A protein surface rich in valine and proline gives a binder plenty of grease to press against but few places to form a specific polar bond. That is the problem here. The target is a single domain-containing protein from Bruchini, the seed beetles, and the stretch we use may be one domain of it. At the chosen site, nonpolar side chains sit beside exposed backbone and a few charged groups, so a binder has to satisfy all three. Every structure and every change in binding I describe is a computed prediction, not a laboratory measurement.

The target chain reads: MGAFVYLLFILATVHFSTAYQEIIPNDPKVNNDPQYHCNTNEKGIGGLANNQTIRIKGDCAEATCKDDKQIIITGCSPVGPPPGCTVLPGDMKKPFPECCFIIACA

The binder is an 87-residue minibinder, and it starts as: QNVSDWEFSPELKRIVRNIVEEKRAEGKEELDRDDLRELLRQIEEKFPNDDDEHAAFIKMLLRSALRGGSPGIEIEWLEENFPKLFQ

Predicted starting complex, target first:
């Protein structure tokens, strides 16, 4: 009885850390092809179908085309640690977020 | 894999050291966001693809810092993690 209530309380106070998200606008002038719902010259993306997610070339990040024509970029957490933190490299051959580096601080 | 043991091409070392030396001559201890944008621009110009894996990783770090609200990167942190960039 008490353990269940205590666990629920802990879950309610947990802070979720998410990867970085950025929104870039649809640019309808980039492409007239009706198969694409979102279009942009940014980040080498080009055209995306509705709800399509792609890996951004040369980056550990993804672009997702939303129904409202927003393009959501999801990537690794930003870098900015103080001295004494080390970086552990990820594997760029793996999908996001497994390709992300890790910042380890003492 | 330990990044402190990574070797870097002479061209990448030159690009990074030139900017760091410039900022240290100005009395700065970190690369601010404008410094990171210029560093990334120079690395992308000389390393436009990902054939150099260590340069590709540095580009990714810079992109991650710039995507977020990071104020910059401390020069000491770069030297601690990537000492061979500065050797």
């Amino acid at each position: 009885m008490g353990a269940f209530v205590y666990l629920l309380f802990i879950l309610a106070t947990v802070h979720f850390s998410t990867a970085y998200q950025e929104i870039i606008p649809n640019d309808p002038k980039v492409n007239n092809d009706p198969q694409y719902h979102c279009n942009t010259n940014e980040k080498g993306i080009g055209g995306l179908a509705n709800n399509q997610t792609i890996r951004i070339k040369g980056d550990c990040a993804e672009a997702t085309c939303k129904d409202d024509k927003q393009i959501i970029i999801t990537g690794c957490s930003p870098v900015g640690p103080p001295p004494g933190c080390t970086v552990l490299p990820g594997d760029m051959k793996k999908p996001f977020p497994e390709c992300c580096f890790i910042i380890a601080c003492a | 894999q330990n990044v402190s043991d990574w070797e870097f091409s002479p061209e990448l070392k030159r690009i990074v050291r030139n900017i760091v030396e410039e900022k240290r001559a100005e009395g700065k201890e970190e690369l601010d966001r404008d410094d990171l944008r210029e560093l990334l621009r120079q690395i992308e110009e000389k390393f436009p693809n990902d054939d150099d894996e260590h340069a590709a990783f540095i580009k990714m770090l810079l992109r991650s810092a710039l995507r977020g609200g990071s104020p910059g990167i401390e020069i000491e942190w770069l030297e601690e993690n990537f000492p061979k960039l500065f050797q």

In the starting model, the binder's third helix lies near target residues Phe101 and Asp59, while its fourth helix, led by Trp77, meets Val87 and the prolines at 81 and 83. Binder loop residues Val3 and Trp6 cover Pro89. Each step tries one replacement on the incumbent, the best design so far.

We begin on helix 3 with F57Y. Judged against the incumbent, F57Y is predicted to confer greatly diminished binding to the target, so the incumbent stays. Phe57 packs against the target's Val87, Pro89 and Phe101. With Tyr57, the model no longer settles on a trustworthy placement. The added hydroxyl is probably unwelcome among such nonpolar neighbors.

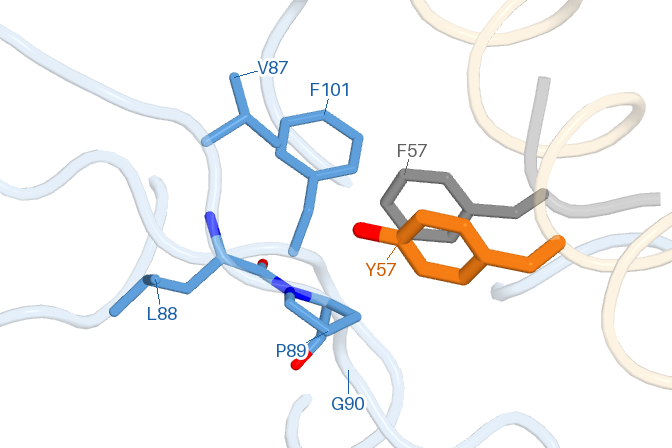
F57Y in close-up, with the old side chain gray, the new one orange, and target residues Val87, Leu88, Pro89, Gly90 and Phe101 blue. These views use one predicted model apiece and draw its polar contacts as dashes; some don't hold up in repeat predictions, and the text doesn't count them.

Farther along the same helix, the next step is R67N. It seems that R67N, when placed in the incumbent, is favorable to binding, at least by prediction, and it is carried forward. Arg67 forms a salt bridge with the target's Asp59; Asn67 instead hydrogen-bonds to Tyr20 and rests against it. Since the binder's Arg63 also sits at Asp59, one arginine there may be enough.

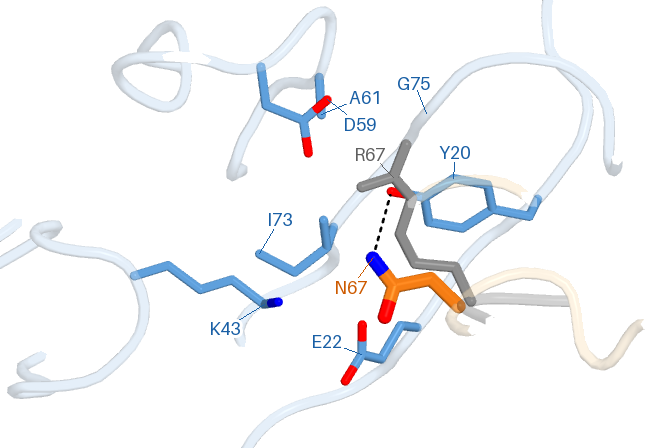
R67N in close-up, shown with target residues Tyr20, Glu22, Lys43, Asp59, Ala61, Ile73 and Gly75.

Now A56S, also on helix 3. Once A56S is made, the binder is expected to grip the target more tightly than the incumbent does, so we keep it. Ala56 has no lasting contact, and Ser56 only grazes the target's Gly58. Elsewhere, Ser64 gains contact with Tyr20, Asn67 shifts its hydrogen bond from Tyr20 to Glu22, and Met60 leaves Met92. These mixed changes don't really explain the gain.

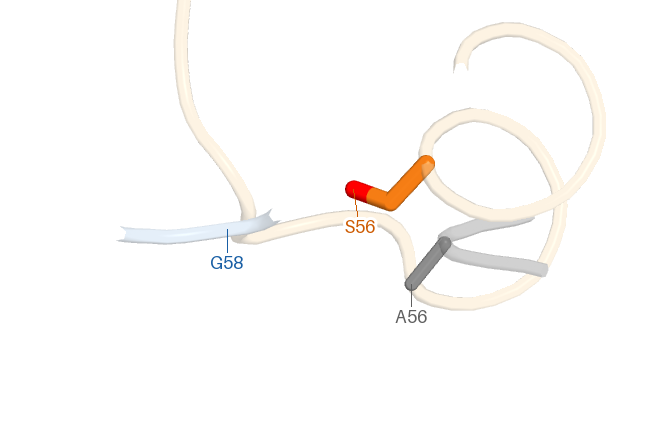
A56S in close-up, shown with target residue Gly58.

The next replacement, E74Y, is in the loop before helix 4. Judged against the incumbent, E74Y confers improved binding to the target in the prediction, and it joins the design. Glu74 makes only slight contact with the target's Pro81 and Pro83, whereas Tyr74 packs on Pro82 and Pro83. An aromatic ring is plausibly a better partner for proline than a charged carboxylate.

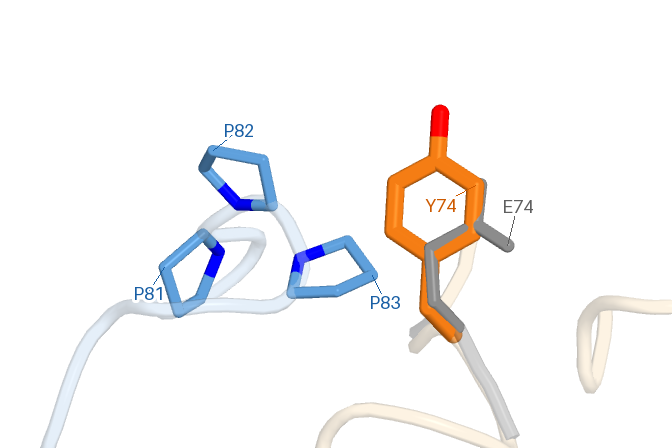
E74Y in close-up, shown with target residues Pro81, Pro82 and Pro83.

Back on helix 3, we try A65I. It seems that A65I, when placed in the incumbent, is unfavorable to binding, again as a prediction, and it is dropped. Ala65 lightly touches the target's Val79; Ile65 holds no steady contact at all. Nearby, Ile73 comes off Val79, Ser70 loses its hydrogen bond to that residue's backbone, and Asn67 loses Glu22. The likely reason is that the bulkier side chain crowds this spot.

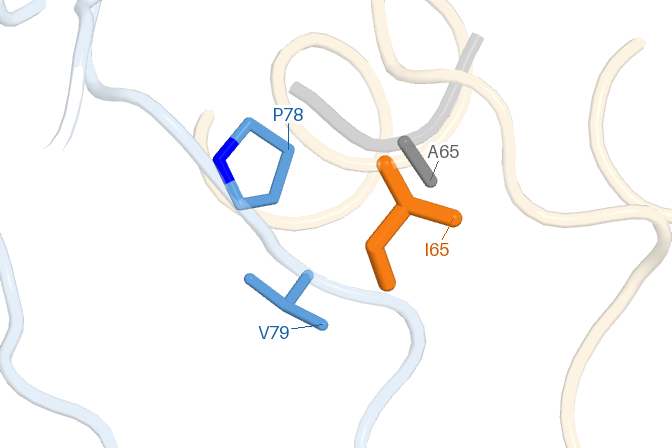
A65I in close-up, shown with target residues Pro78 and Val79.

Then R63V, at the arginine facing Asp59. Once R63V is made, the binder is predicted to grip the target far more loosely than the incumbent does, so Arg63 stays. It forms a salt bridge with the target's Asp59. Valine has no charge to offer in return, which may be why the model finds no dependable pose.

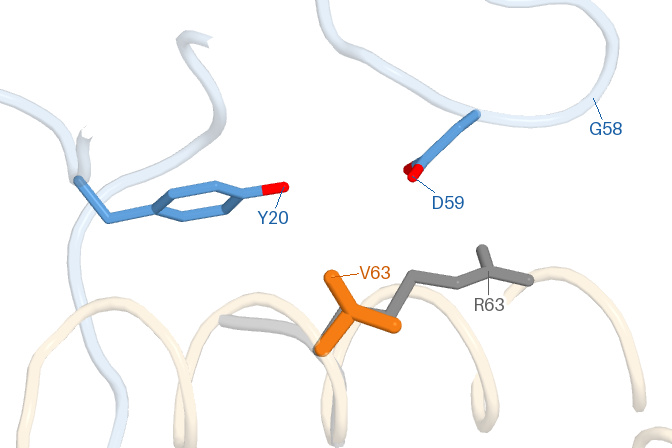
R63V laid onto the earlier design's pose, shown with target residues Tyr20, Gly58 and Asp59.

Next comes M60W, on the same helix. Judged against the incumbent, M60W confers greatly diminished binding to the target, according to the prediction, and the incumbent is unchanged. Met60 packs on the target's Cys60 and Phe101. Trp60 yields no interface the model can stand behind. Tryptophan is larger and more rigid than methionine, so it may simply not fit.

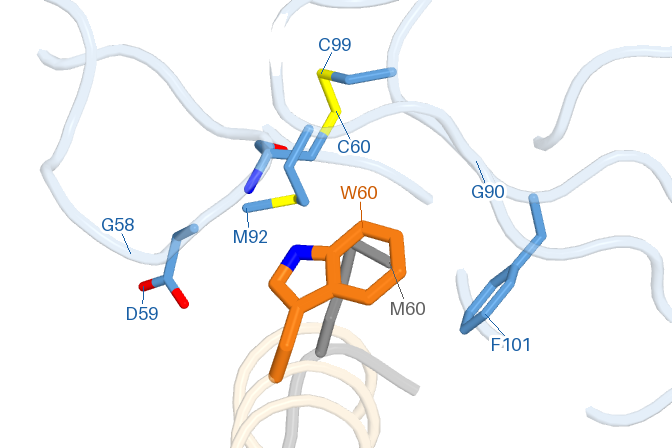
M60W in close-up, shown with target residues Gly58, Asp59, Cys60, Gly90, Met92, Cys99 and Phe101.

Position 63 returns with R63H. It seems that R63H, when placed in the incumbent, is unfavorable to binding, in the model's estimate, and we set it aside. Arg63's salt bridge with the target's Asp59 disappears, and His63 makes only faint contact with Tyr20 and Lys43. Histidine is shorter than arginine and often uncharged, so it is probably a poor stand-in here.

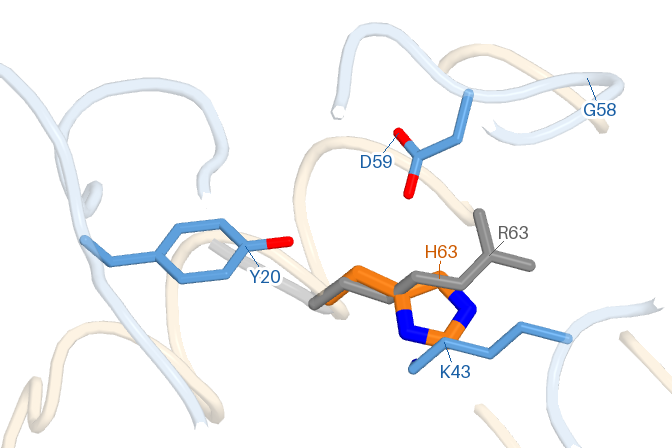
R63H in close-up, shown with target residues Tyr20, Lys43, Gly58 and Asp59.

What about N67R, which puts arginine back at 67? Once N67R is made, the binder is expected to grip the target more loosely than the incumbent does, so Asn67 remains. Asn67 packs on the target's Tyr20 and Glu22 and hydrogen-bonds to Glu22. Arg67 keeps Tyr20, touches Gly75 and forms a salt bridge with Asp59, but Arg63 loses its own bridge there. The two arginines seem to compete for one aspartate. Binder residues Asp50 and Ser64 also lose their contacts with Gly58 and Tyr20, while Met60 gains Met92 and Trp77 gains Pro83.

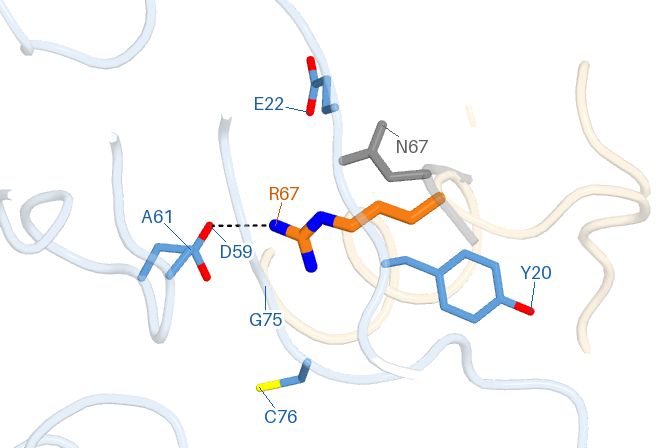
N67R in close-up, shown with target residues Tyr20, Glu22, Asp59, Ala61, Gly75 and Cys76.

In the loop after helix 4, we test F82Y. Judged against the incumbent, F82Y confers greatly diminished binding to the target, as predicted, and it goes no further. Phe82 packs on the target's Val87; with Tyr82, the model gives no pose worth trusting. Again, the extra hydroxyl may be a poor match for a nonpolar partner.

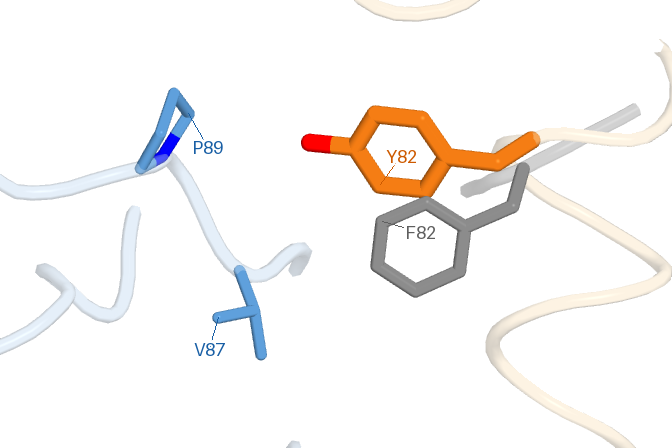
F82Y in close-up, shown with target residues Val87 and Pro89.

The replacement I73Q sits in the loop between helices 3 and 4. It seems that I73Q, when placed in the incumbent, is highly unfavorable to binding, by prediction, so Ile73 stays. It packs on the target's Val79, and with Gln73 the modelled interface is no longer reliable. A polar amide is likely a weak substitute for a greasy side chain against valine.

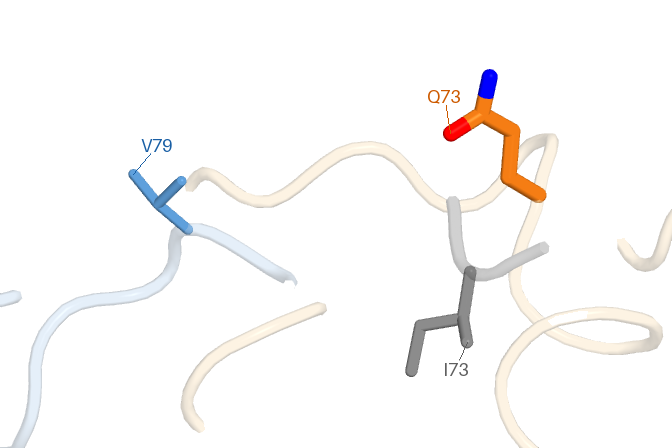
I73Q in close-up, shown with target residue Val79.

On helix 4, we turn to W77L. Once W77L is made, the binder is predicted to grip the target far more loosely than the incumbent does, and the tryptophan is retained. Trp77 packs on the target's Pro81, Cys85 and Val87, and its side chain hydrogen-bonds to the backbone of Cys85. Leucine is nonpolar too, but it cannot make that bond, which may contribute to the loss of a credible pose.

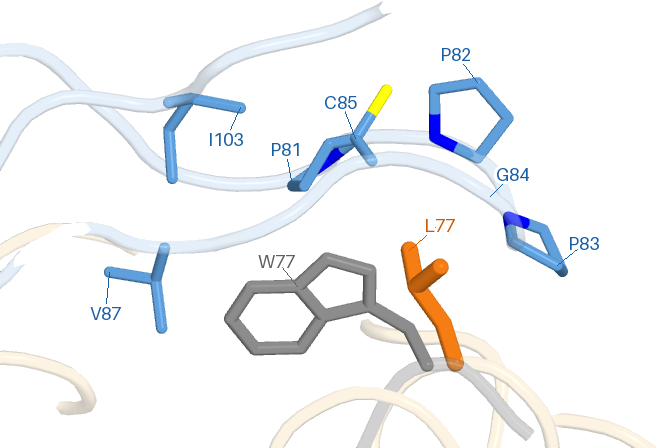
W77L laid onto the earlier design's pose, shown with target residues Pro81, Pro82, Pro83, Gly84, Cys85, Val87 and Ile103.

Helix 3 again, with L61A. Judged against the incumbent, L61A confers greatly diminished binding to the target in the computed ranking, and the incumbent stands. Leu61 packs on the target's Val79 and Phe101. Alanine is much smaller and probably leaves that nonpolar contact unfilled; no convincing pose emerges.

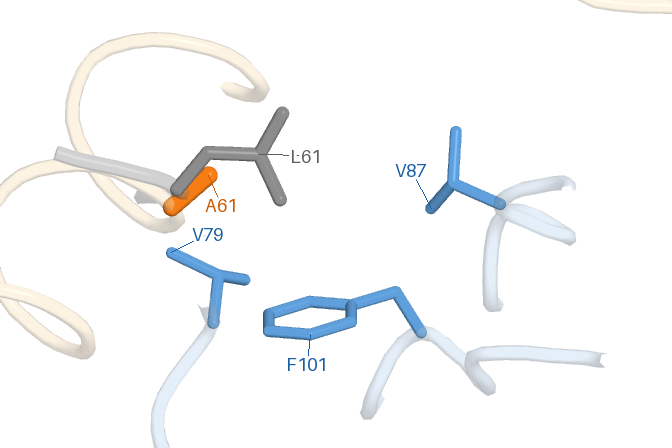
L61A laid onto the earlier design's pose, shown with target residues Val79, Val87 and Phe101.

A gentler change at position 73 is I73V. It seems that I73V, when placed in the incumbent, is unfavorable to binding, though only as predicted, and it is not kept. Ile73 packs on the target's Val79, while Val73 just brushes it. Valine is one carbon shorter, which may be enough to weaken the contact. Met60 does pick up Met92, without rescuing the prediction.

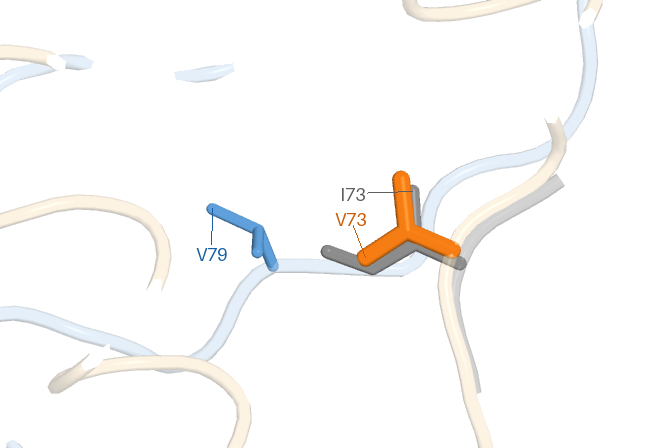
I73V in close-up, shown with target residue Val79.

Near the end of helix 4, the replacement is N81R. Once N81R is made, the binder is expected to grip the target far more loosely than the incumbent does, so Asn81 is kept. Its side chain hydrogen-bonds to the backbone of the target's Cys85 and Val87, and it packs on Thr86 and Val87. Arginine is much longer and charged, and probably can't occupy the same space; the model reaches no firm placement.

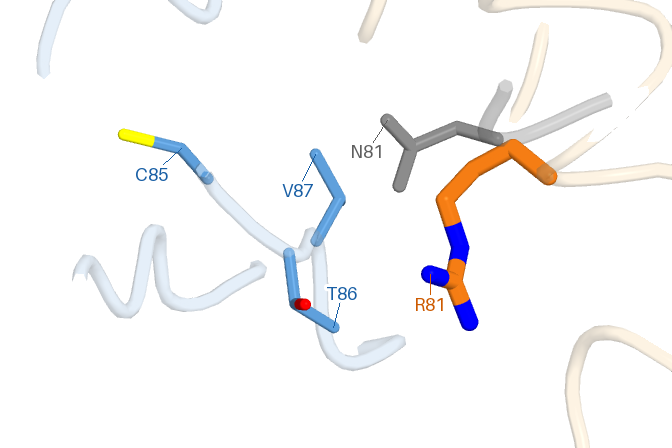
N81R in close-up, shown with target residues Cys85, Thr86 and Val87.

In the loop ahead of helix 3, we make D50E. Judged against the incumbent, D50E confers improved binding to the target, by prediction, and it becomes part of the design. Asp50 packs on the target's Gly58; Glu50 packs on Lys57, where opposite charges may help. Trp77 also gains Pro83. Yet Ser64 loses Tyr20, Asn67 loses Glu22, Ser70 loses its bond to the Val79 backbone, and Arg63 lies close to the like-charged Lys43. The contacts therefore explain the gain only in part.

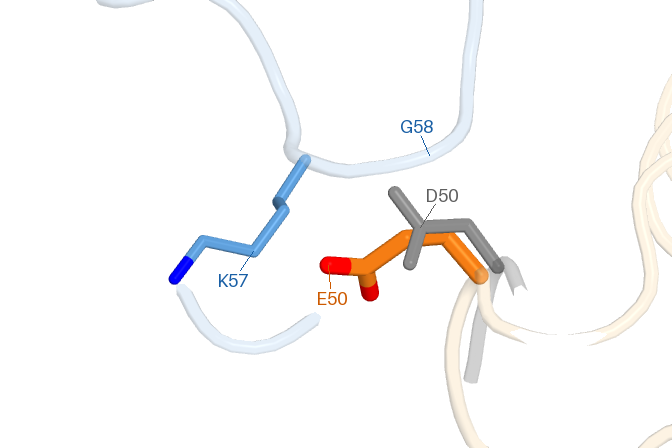
D50E in close-up, shown with target residues Lys57 and Gly58.

Position 77 comes up once more, with W77F. It seems that W77F, when placed in the incumbent, is unfavorable to binding, in the prediction, and Trp77 stays. Phe77 still packs on the target's Pro81, Cys85 and Val87, and adds Val79, but it loses Pro83 and the hydrogen bond to the Cys85 backbone. Phenylalanine has no group to make that bond, a likely part of the cost. Glu80 also leaves Pro83 and Phe82 leaves Val87, despite new contacts from Leu61 and Ala65 to Val79 and from Asn67 to Glu22.

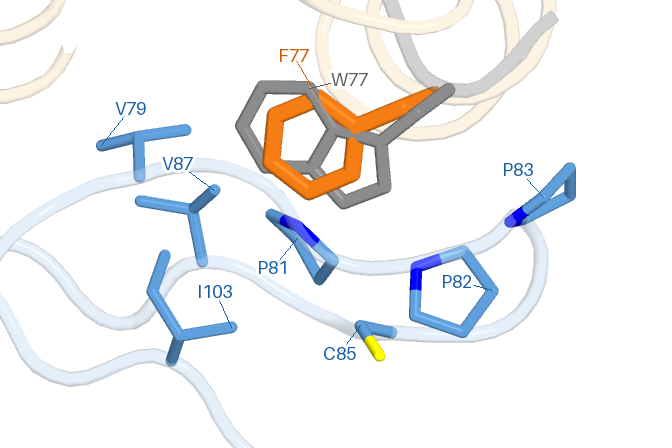
W77F in close-up, shown with target residues Val79, Pro81, Pro82, Pro83, Cys85, Val87 and Ile103.

The overall best design therefore carries D50E + A56S + R67N + E74Y. It is predicted to bind far better than the start, with a confidently modelled interface, and it reads: QNVSDWEFSPELKRIVRNIVEEKRAEGKEELDRDDLRELLRQIEEKFPNEDDEHASFIKMLLRSALNGGSPGIYIEWLEENFPKLFQ

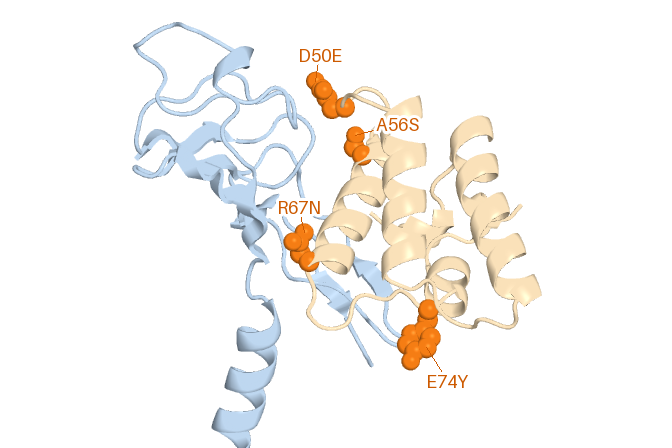
The whole final complex, with the target pale blue, the binder pale orange, and the side chains that differ from the start shown as orange spheres.

So what does this target want from a binder? The predictions favor a nonpolar core: Phe57, Met60 and Leu61 around the target's Phe101, Ile73 near Val79, and Phe82 on Val87. They disfavor a tyrosine hydroxyl at 57 or 82, tryptophan at 60, alanine at 61, and either glutamine or the shorter valine at 73. Position 65 seems to prefer a small alanine to isoleucine.

Polar groups matter where they have a partner. Trp77 offers both an aromatic surface and a hydrogen bond to the Cys85 backbone, and neither leucine nor phenylalanine replaces it. Asn81 reaches the backbone on either side of Thr86, where arginine is predicted to fail. Arg63 should keep its charge facing Asp59, with asparagine rather than a second arginine at 67. Tyr74 suits the prolines, and Glu50 is favored near Lys57. Ser56 is favored too, though its contacts don't tell us why. In short, the predictions favor filling the greasy surface snugly, pairing the exposed backbone and Asp59, and avoiding bulk or polarity that has no partner.